The target is a DUF4268 domain-containing protein from Cytophagales: MKFISPSGSFEFSILGYGTKTTNWRERNNLLCQVSTIWRQQHDSQAAPLQTWEVGRLLSGLRSLWSKAANHVALTFSEPGLSLEATALPNDKYRLQIQLDHALTPVWHRYPDFPVELEMMLSRTQLQDAIRDLSGQLATYPER

The starting design is a minibinder of 86 residues: DPPLSPRERERAFREFFAGFRPVRRALLRELREHLPGFSEADEIALEERFYQLAARALAEVRRLGGRATLEDVEARFARAQRELLQ

Folding the sequences together gives this model.
């Protein structure tokens, strides 16, 4: 799932399950990657999430696209990641991503403070992100 | 006013920083909408200014250490906010 703006980009990817075991306590652990480009500076950080947390993200984006909601705010068991999205006039969406703690990008010069990325999305860009995230989650389903 | 404990200083700092972020967001929105010469470079410069002012305020509070009061924390962040709005 990748979002692009003139200032940079944000990408979220599922790399795999966190362990090879089917232990019921750990079988839904995912190893995810959060990648950013900002002013031509690159960063990638590992983000541990659960399958159902990625599912909540997907459901939130779908509700926004379907106009069942005008605003979604998502936090995760990973405290360094949060996401907020708002429907705007003319089928546009404002996406706000906060990166903090272990997810602080290496290009961020003020590590005592979180980074906030803001991007404007078209309806098509949101739809493409939903399709990509859905495909990724289908590869690593809740089990 | 009594000096803050380390935990109280951290809490006060986090509260003022969290309150400062909506001010920055509102300022950027106003400038984009109402100032036709406001460029991407200007947004980048304003964002950098915000972090610089917040980092300076934090550094000042940290130098006070065990002598820092809530009033000291508030004054530093209030100054940073005023300087940003110039």
């Amino acid at each position: 799932m990748k979002f692009i703006s003139p200032s940079g980009s944000f990408e979220f990817s599922i790399l795999g399950y966190g362990t090879k075991t089917t232990n019921w306590r750990e079988r839904n652990n995912l190893l995810c990657q959060v990648s950013t480009i900002w002013r031509q500076q690159h960063d990638s950080q590992a983000a541990p999430l659960q399958t159902w947390e990625v599912g909540r993200l997907l459901s939130g984006l779908r509700s926004l696209w379907s106009k069942a909601a005008n605003h979604v705010a998502l936090t995760f068991s990973e405290p360094g990641l949060s996401l907020e999205a708002t429907a705007l006039p003319n089928d546009k969406y404002r996406l706000q991503i906060q990166l903090d703690h272990a997810l602080t990008p290496v290009w961020h010069r003020y590590p005592d403070f979180p980074v906030e990325l803001e991007m404007m999305l078209s309806r098509t860009q949101l739809q493409d992100a939903i399709r990509d995230l859905s495909g990724q989650l289908a590869t690593y389903p809740e089990r | 006013d009594p000096p803050l404990s380390p935990r109280e200083r951290e809490r006060a700092f986090r509260e003022f920083f969290a309150g400062f972020r909506p001010v920055r967001r509102a300022l950027l929105r106003e400038l984009r909408e109402h100032l036709p010469g406001f460029s991407e470079a200007d947004e980048i410069a304003l964002e950098e200014r915000f972090y610089q002012l917040a980092a300076r305020a934090l550094a000042e509070v940290r130098r006070l250490g065990g002598r820092a009061t809530l009033e000291d924390v508030e004054a530093r962040f209030a100054r940073a906010q005023r300087e940003l709005l110039q």

The site spans strands and loops of the target. Binder helix 1 faces strand residues including target Arg94, Glu116 and Glu118, while helix 2 meets loops carrying target Arg39, Arg109, Tyr110 and Asp112. Both helices touch target Phe113. All structures and binding changes here come from a computational model, not from measurement. Each candidate makes one edit to the parent sequence, the best design so far, and only an improvement is carried forward.

The first candidate changes binder Glu40, which hydrogen-bonds to target Ser7, to Gln. Predicted affinity comes out about level. Gln40 rests against target Pro6 and bonds to its backbone, so one small contact probably substitutes for another.

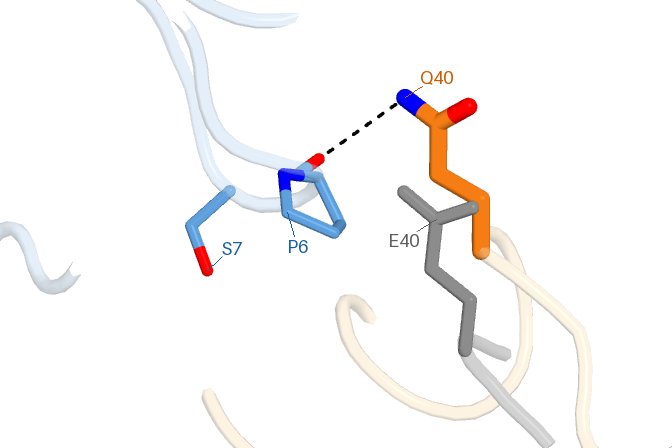
Glu40 to Gln beside target Pro6 and Ser7, with the old side chain gray, the new one orange and target residues blue. The close-ups each come from a single predicted structure, whose polar contacts are dashed; the text counts only contacts that most of the models share.

Binder Glu48 forms a salt bridge with target Arg109 and both hydrogen-bonds to and lies against target Tyr110. Editing Glu48 to Phe is predicted to reduce affinity sharply. The model cannot place this binder reliably, so there are no new contacts to read. A rigid, nonpolar ring may fit poorly among these polar groups.

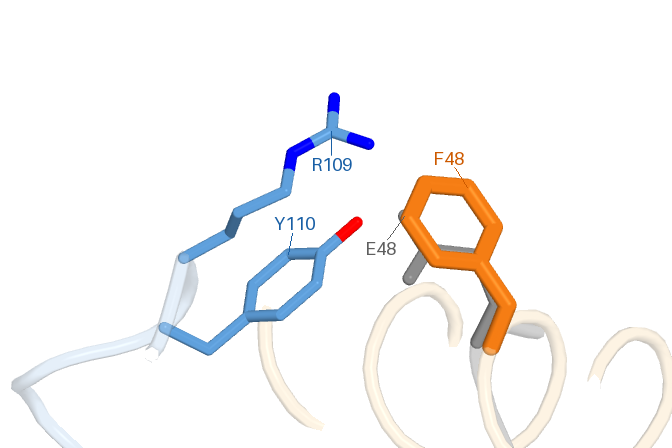
Glu48 to Phe, with target Arg109 and Tyr110.

The edit Arg25 to Tyr replaces a binder residue that touches target Gln96 and pairs with target Glu116. The modelled hold is neither tighter nor looser. Tyr25 bonds to the backbone of target Glu116 and Leu117 and leans on target Glu118, while binder Arg21 gains a bridge to target Glu84. These contacts plausibly offset the lost pair.

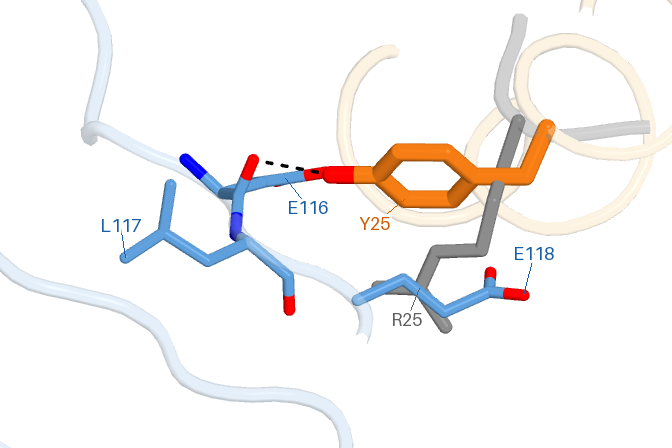
Arg25 to Tyr, the old binder overlaid on the new pose, with target Glu116, Leu117 and Glu118.

Binder Glu48 to Ile again removes the partner of target Arg109 and Tyr110. Next to the parent sequence, this candidate is predicted to bind worse. Ile48 only grazes target Arg39 and Tyr110, and binder Phe13 loses contact with target Phe113. A branched hydrocarbon seems a poor match for this polar spot.

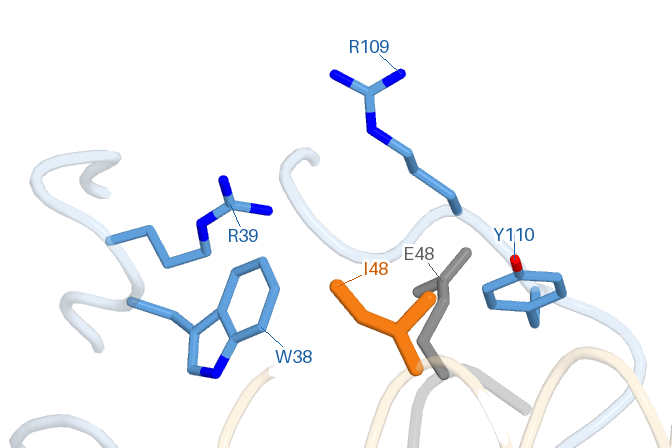
Glu48 to Ile, with target Trp38, Arg39, Arg109 and Tyr110.

Binder Arg29 sits close to another positive charge, target Arg94. The Arg29 to Asp candidate is expected to bind more tightly, and it becomes the parent sequence. Asp29 forms a salt bridge with target Arg94, so relief of repulsion is the likely gain. Nearby, binder Arg21 picks up target Glu84, while binder Arg25 loses its bridge to target Glu116 and lies near target Arg94.

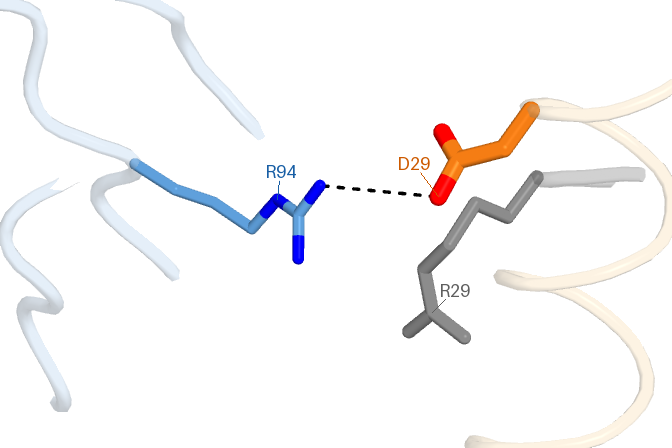
Arg29 to Asp, with target Arg94.

Phe17 to Trp enlarges a binder ring lying against target Phe113 and Pro114. The result is roughly equal predicted affinity. Trp17 touches the same two residues, so its extra surface apparently adds little.

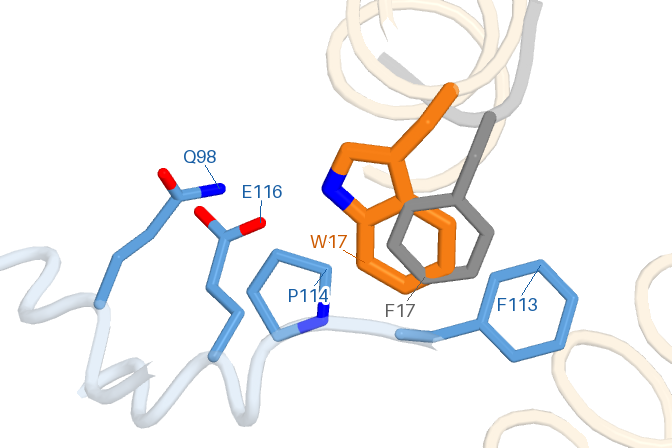
Phe17 to Trp, with target Gln98, Phe113, Pro114 and Glu116.

Binder Arg21 now bridges to target Glu84 and Glu116 and hydrogen-bonds to target Gln98. Editing Arg21 to Gln is predicted to enhance affinity greatly, and the edit is kept. Gln21 itself only brushes target Gln98, Pro114 and Glu116. However, binder Arg25 leaves target Arg94 and regains target Glu116, and binder Glu47 pairs with target Arg39. Removing one of several crowded arginines may let the remaining charges pair more favorably.

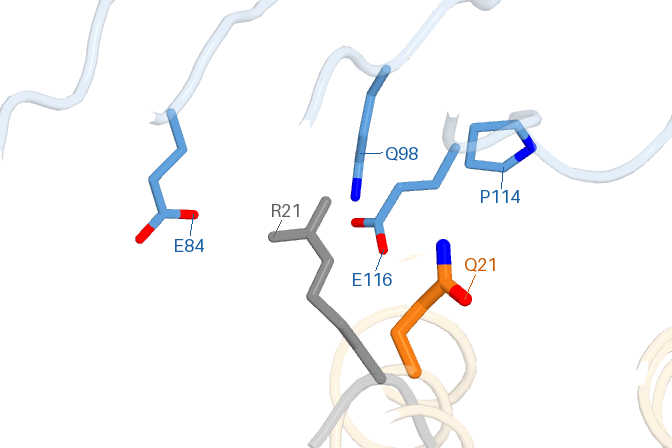
Arg21 to Gln, with target Glu84, Gln98, Pro114 and Glu116.

The edit Arg63 to Ala trims a residue on binder helix 2 that has no stable contact with the target. The computed hold stays about the same. Ala63 makes none either, as suits a position outside the interface.

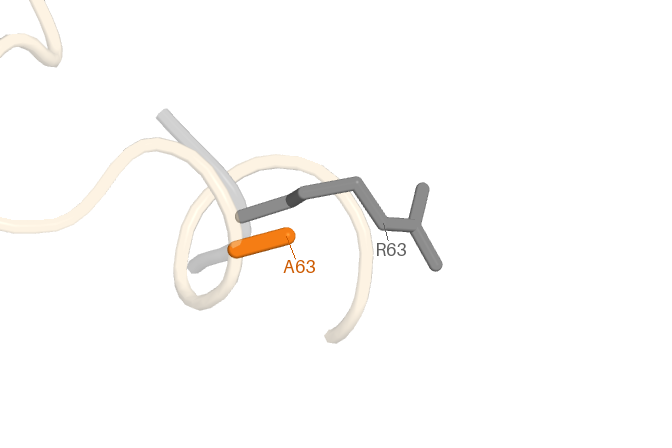
Arg63 to Ala, with no target residue close enough to draw.

Binder Glu47 to His replaces the acid paired with target Arg39. This candidate binds worse than the parent sequence in the prediction. His47 settles against target Trp38, as does binder Ile44, and binder Glu40 meets target Pro6 and Ser7. The added packing apparently cannot repay the lost salt bridge.

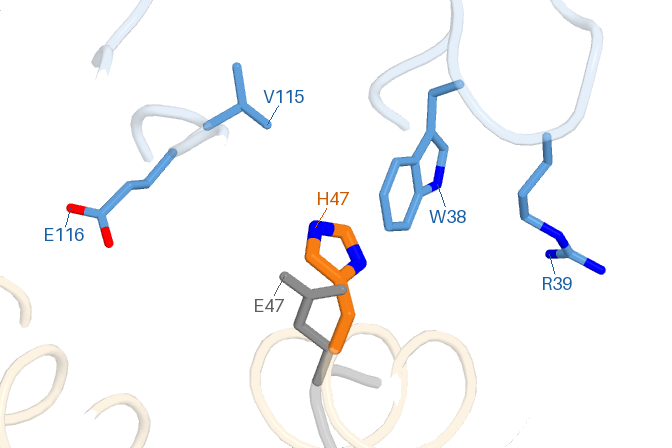
Glu47 to His, with target Trp38, Arg39, Val115 and Glu116.

Binder Gln52 makes only glancing contact with target Tyr110. The Gln52 to Arg candidate is expected to bind about as well as the parent sequence. Arg52 lies more fully against that ring, but the contact seems to be worth little.

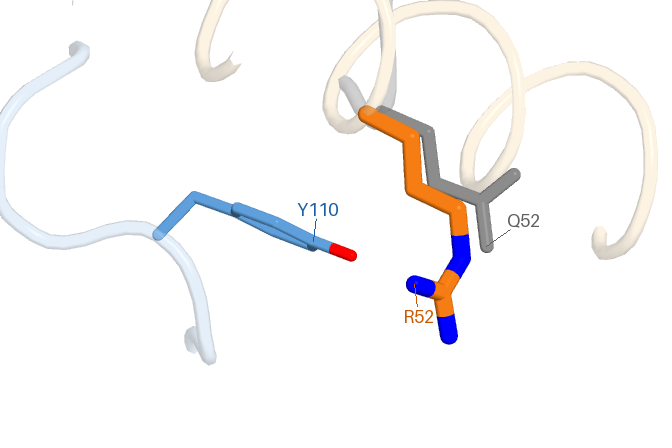
Gln52 to Arg, with target Tyr110.

Gln21 to Ala shortens the binder residue that skims target Gln98, Pro114 and Glu116. A large loss of predicted affinity follows. Ala21 keeps only a faint contact with target Glu116, and binder Glu47 loses target Arg39, although binder Arg14 gains a bond to the backbone of target Asp112. Glutamine may help seat the helix, but its light contacts do not explain so large an effect.

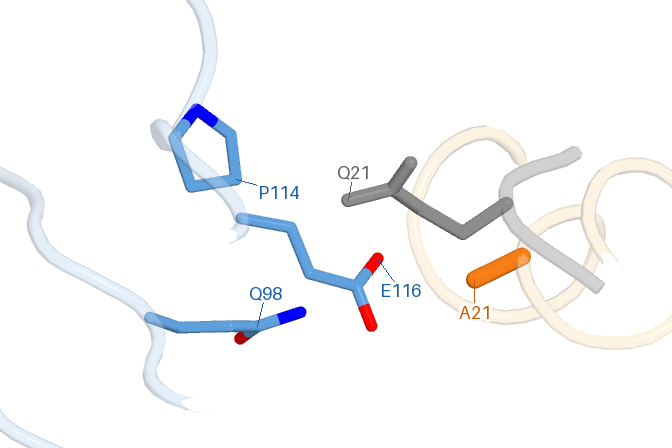
Gln21 to Ala, with target Gln98, Pro114 and Glu116.

Binder Ala26, on helix 1, has no lasting contact with the target. Editing Ala26 to Arg is predicted to preserve affinity. The longer side chain also finds no partner, which probably explains why its charge is tolerated.

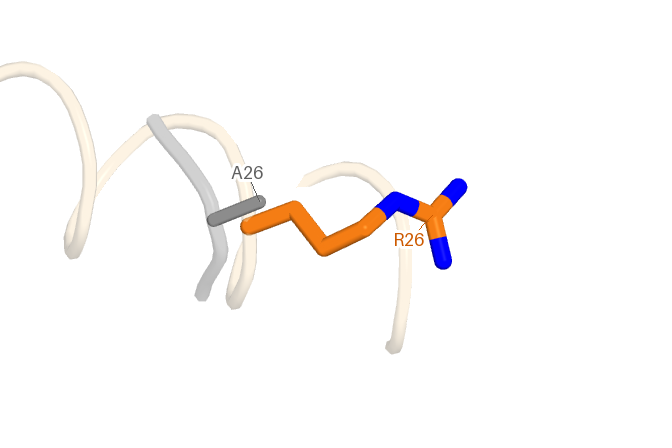
Ala26 to Arg, with no target residue close enough to draw.

The edit Phe13 to Val alters a binder residue that began against target Phe113 but has no consistent contact in the current parent sequence. The modelled hold tightens, and Val13 is carried forward. It nestles against target Phe113, while binder Arg14 bonds to the backbone of target Asp112. The smaller side chain may let this end of helix 1 fit the loop better.

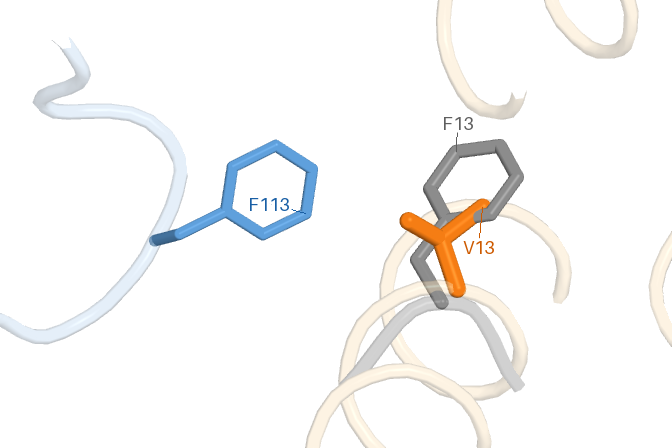
Phe13 to Val, with target Phe113.

Binder Phe17 to Trp comes up again, with Phe17 still against target Phe113 and Pro114. Next to the present parent sequence, the candidate is predicted to bind worse. Trp17 keeps both partners and binder Arg25 gains a bridge to target Glu84, so the contacts offer no clear cause. Since this edit was neutral earlier, the intervening changes may have left less room for bulk.

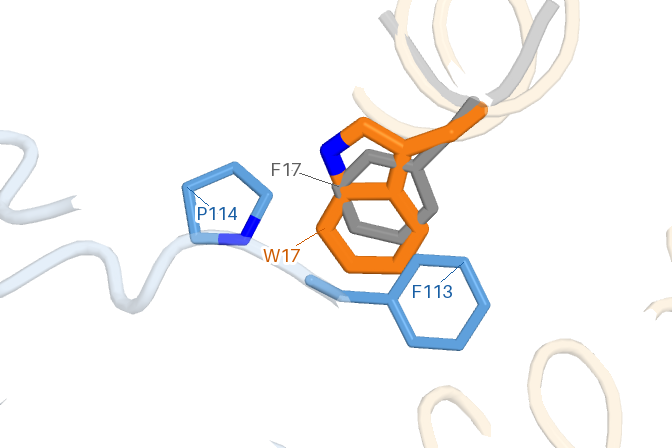
Phe17 to Trp, with target Phe113 and Pro114.

Binder Ile44 rests against target Arg39. The Ile44 to Asp candidate is expected to match the parent sequence in affinity. Asp44 keeps that contact and adds a salt bridge, but binder Glu47 loses its own bridge to the same arginine. The two acids probably compete for one partner.

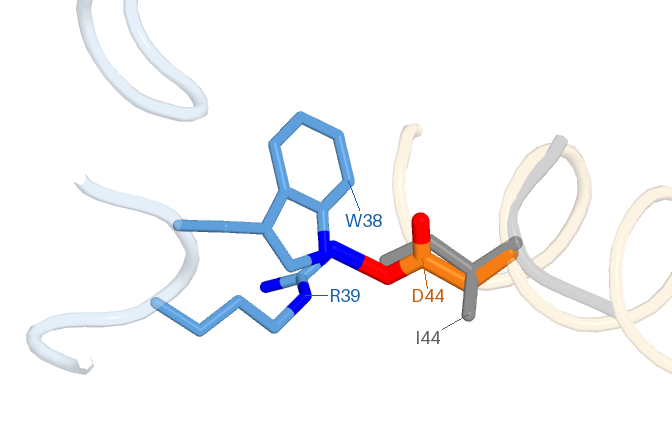
Ile44 to Asp, with target Trp38 and Arg39.

Asp29 to Gln neutralizes a binder residue that by now lies near the like-charged target Glu118 and no longer bridges to target Arg94. Predicted affinity is essentially unchanged. Gln29 has no regular partner, suggesting that the earlier gain here owed more to removing arginine than to making a bridge.

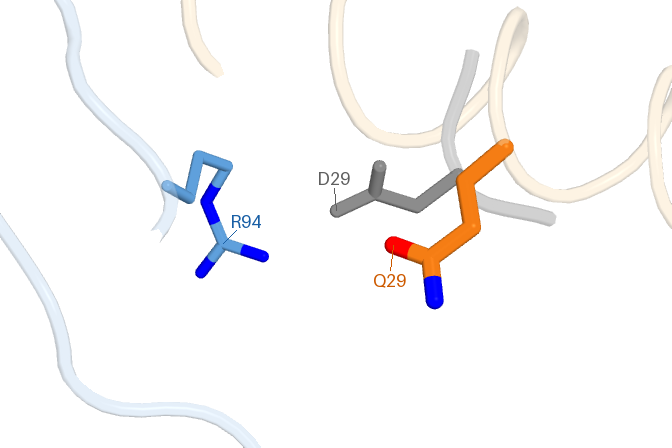
Asp29 to Gln, with target Arg94.

Binder Gln52 still just reaches target Tyr110. Editing Gln52 to Ile is predicted to leave affinity about where it is. Ile52 touches the ring just as lightly, so this position appears indifferent among the polar, charged and nonpolar residues tried.

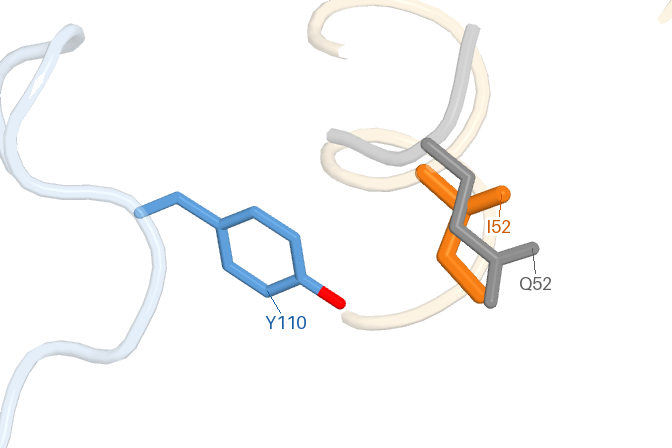
Gln52 to Ile, with target Tyr110.

The edit Glu48 to Arg reverses the binder charge that engages target Arg109 and Tyr110. The computed hold is about as tight as before. Arg48 loses the salt bridge and hydrogen bond and merely grazes target Tyr110, so the contacts do not explain the tolerance. Given the losses with Phe and Ile, a flexible polar side chain may matter more than its charge, although those edits were made on an earlier parent sequence.

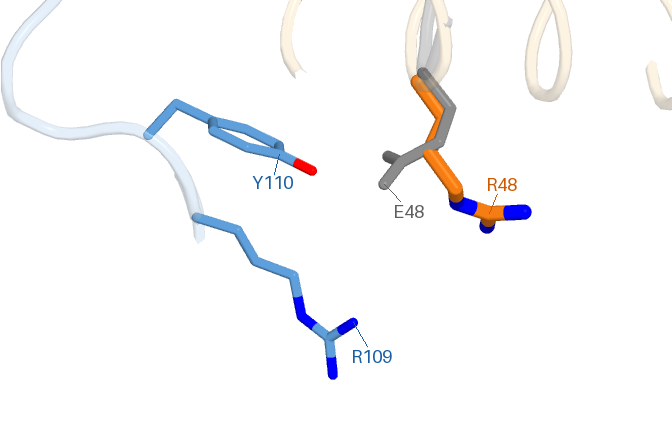
Glu48 to Arg, with target Arg109 and Tyr110.

The best design carries Arg29 to Asp, Arg21 to Gln and Phe13 to Val. It has a confidently modelled interface and is predicted to bind far better than the start.

Its sequence is: DPPLSPRERERAVREFFAGFQPVRRALLDELREHLPGFSEADEIALEERFYQLAARALAEVRRLGGRATLEDVEARFARAQRELLQ

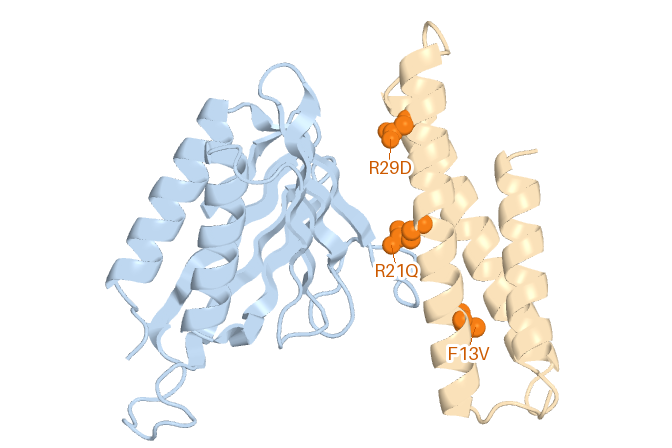
The whole final complex, with the target pale blue, the binder pale orange and the side chains that differ from the start as orange spheres.

The predictions favor a binder that fits closely around target Tyr110, Phe113 and Pro114. Binder Val13 and Phe17 serve this patch from helix 1, and larger rings at either position do worse in the final setting. Binder Tyr51, Ala54, Ala55 and Leu58 supply aromatic and aliphatic packing from helix 2, though no edit tests them.

Around that patch, the modelled interface relies on complementary charges. Binder Arg24 and Arg25 pair with target Glu116, binder Arg32 with target Glu118, binder Arg14 with target Asp100, and binder Arg62 with target Asp112. Of these, only position 25 is tested, and it accepts Tyr. The predictions also favor one acid for target Arg39, supplied by binder Glu47, along with glutamine at binder position 21, an acidic or neutral polar residue at 29, and a long polar side chain at 48. Binder positions 26, 40, 44, 52 and 63 tolerate the replacements tried. The choices they disfavor in the binder are arginine at 21 or 29, alanine at 21, histidine at 47 and hydrophobic residues at 48.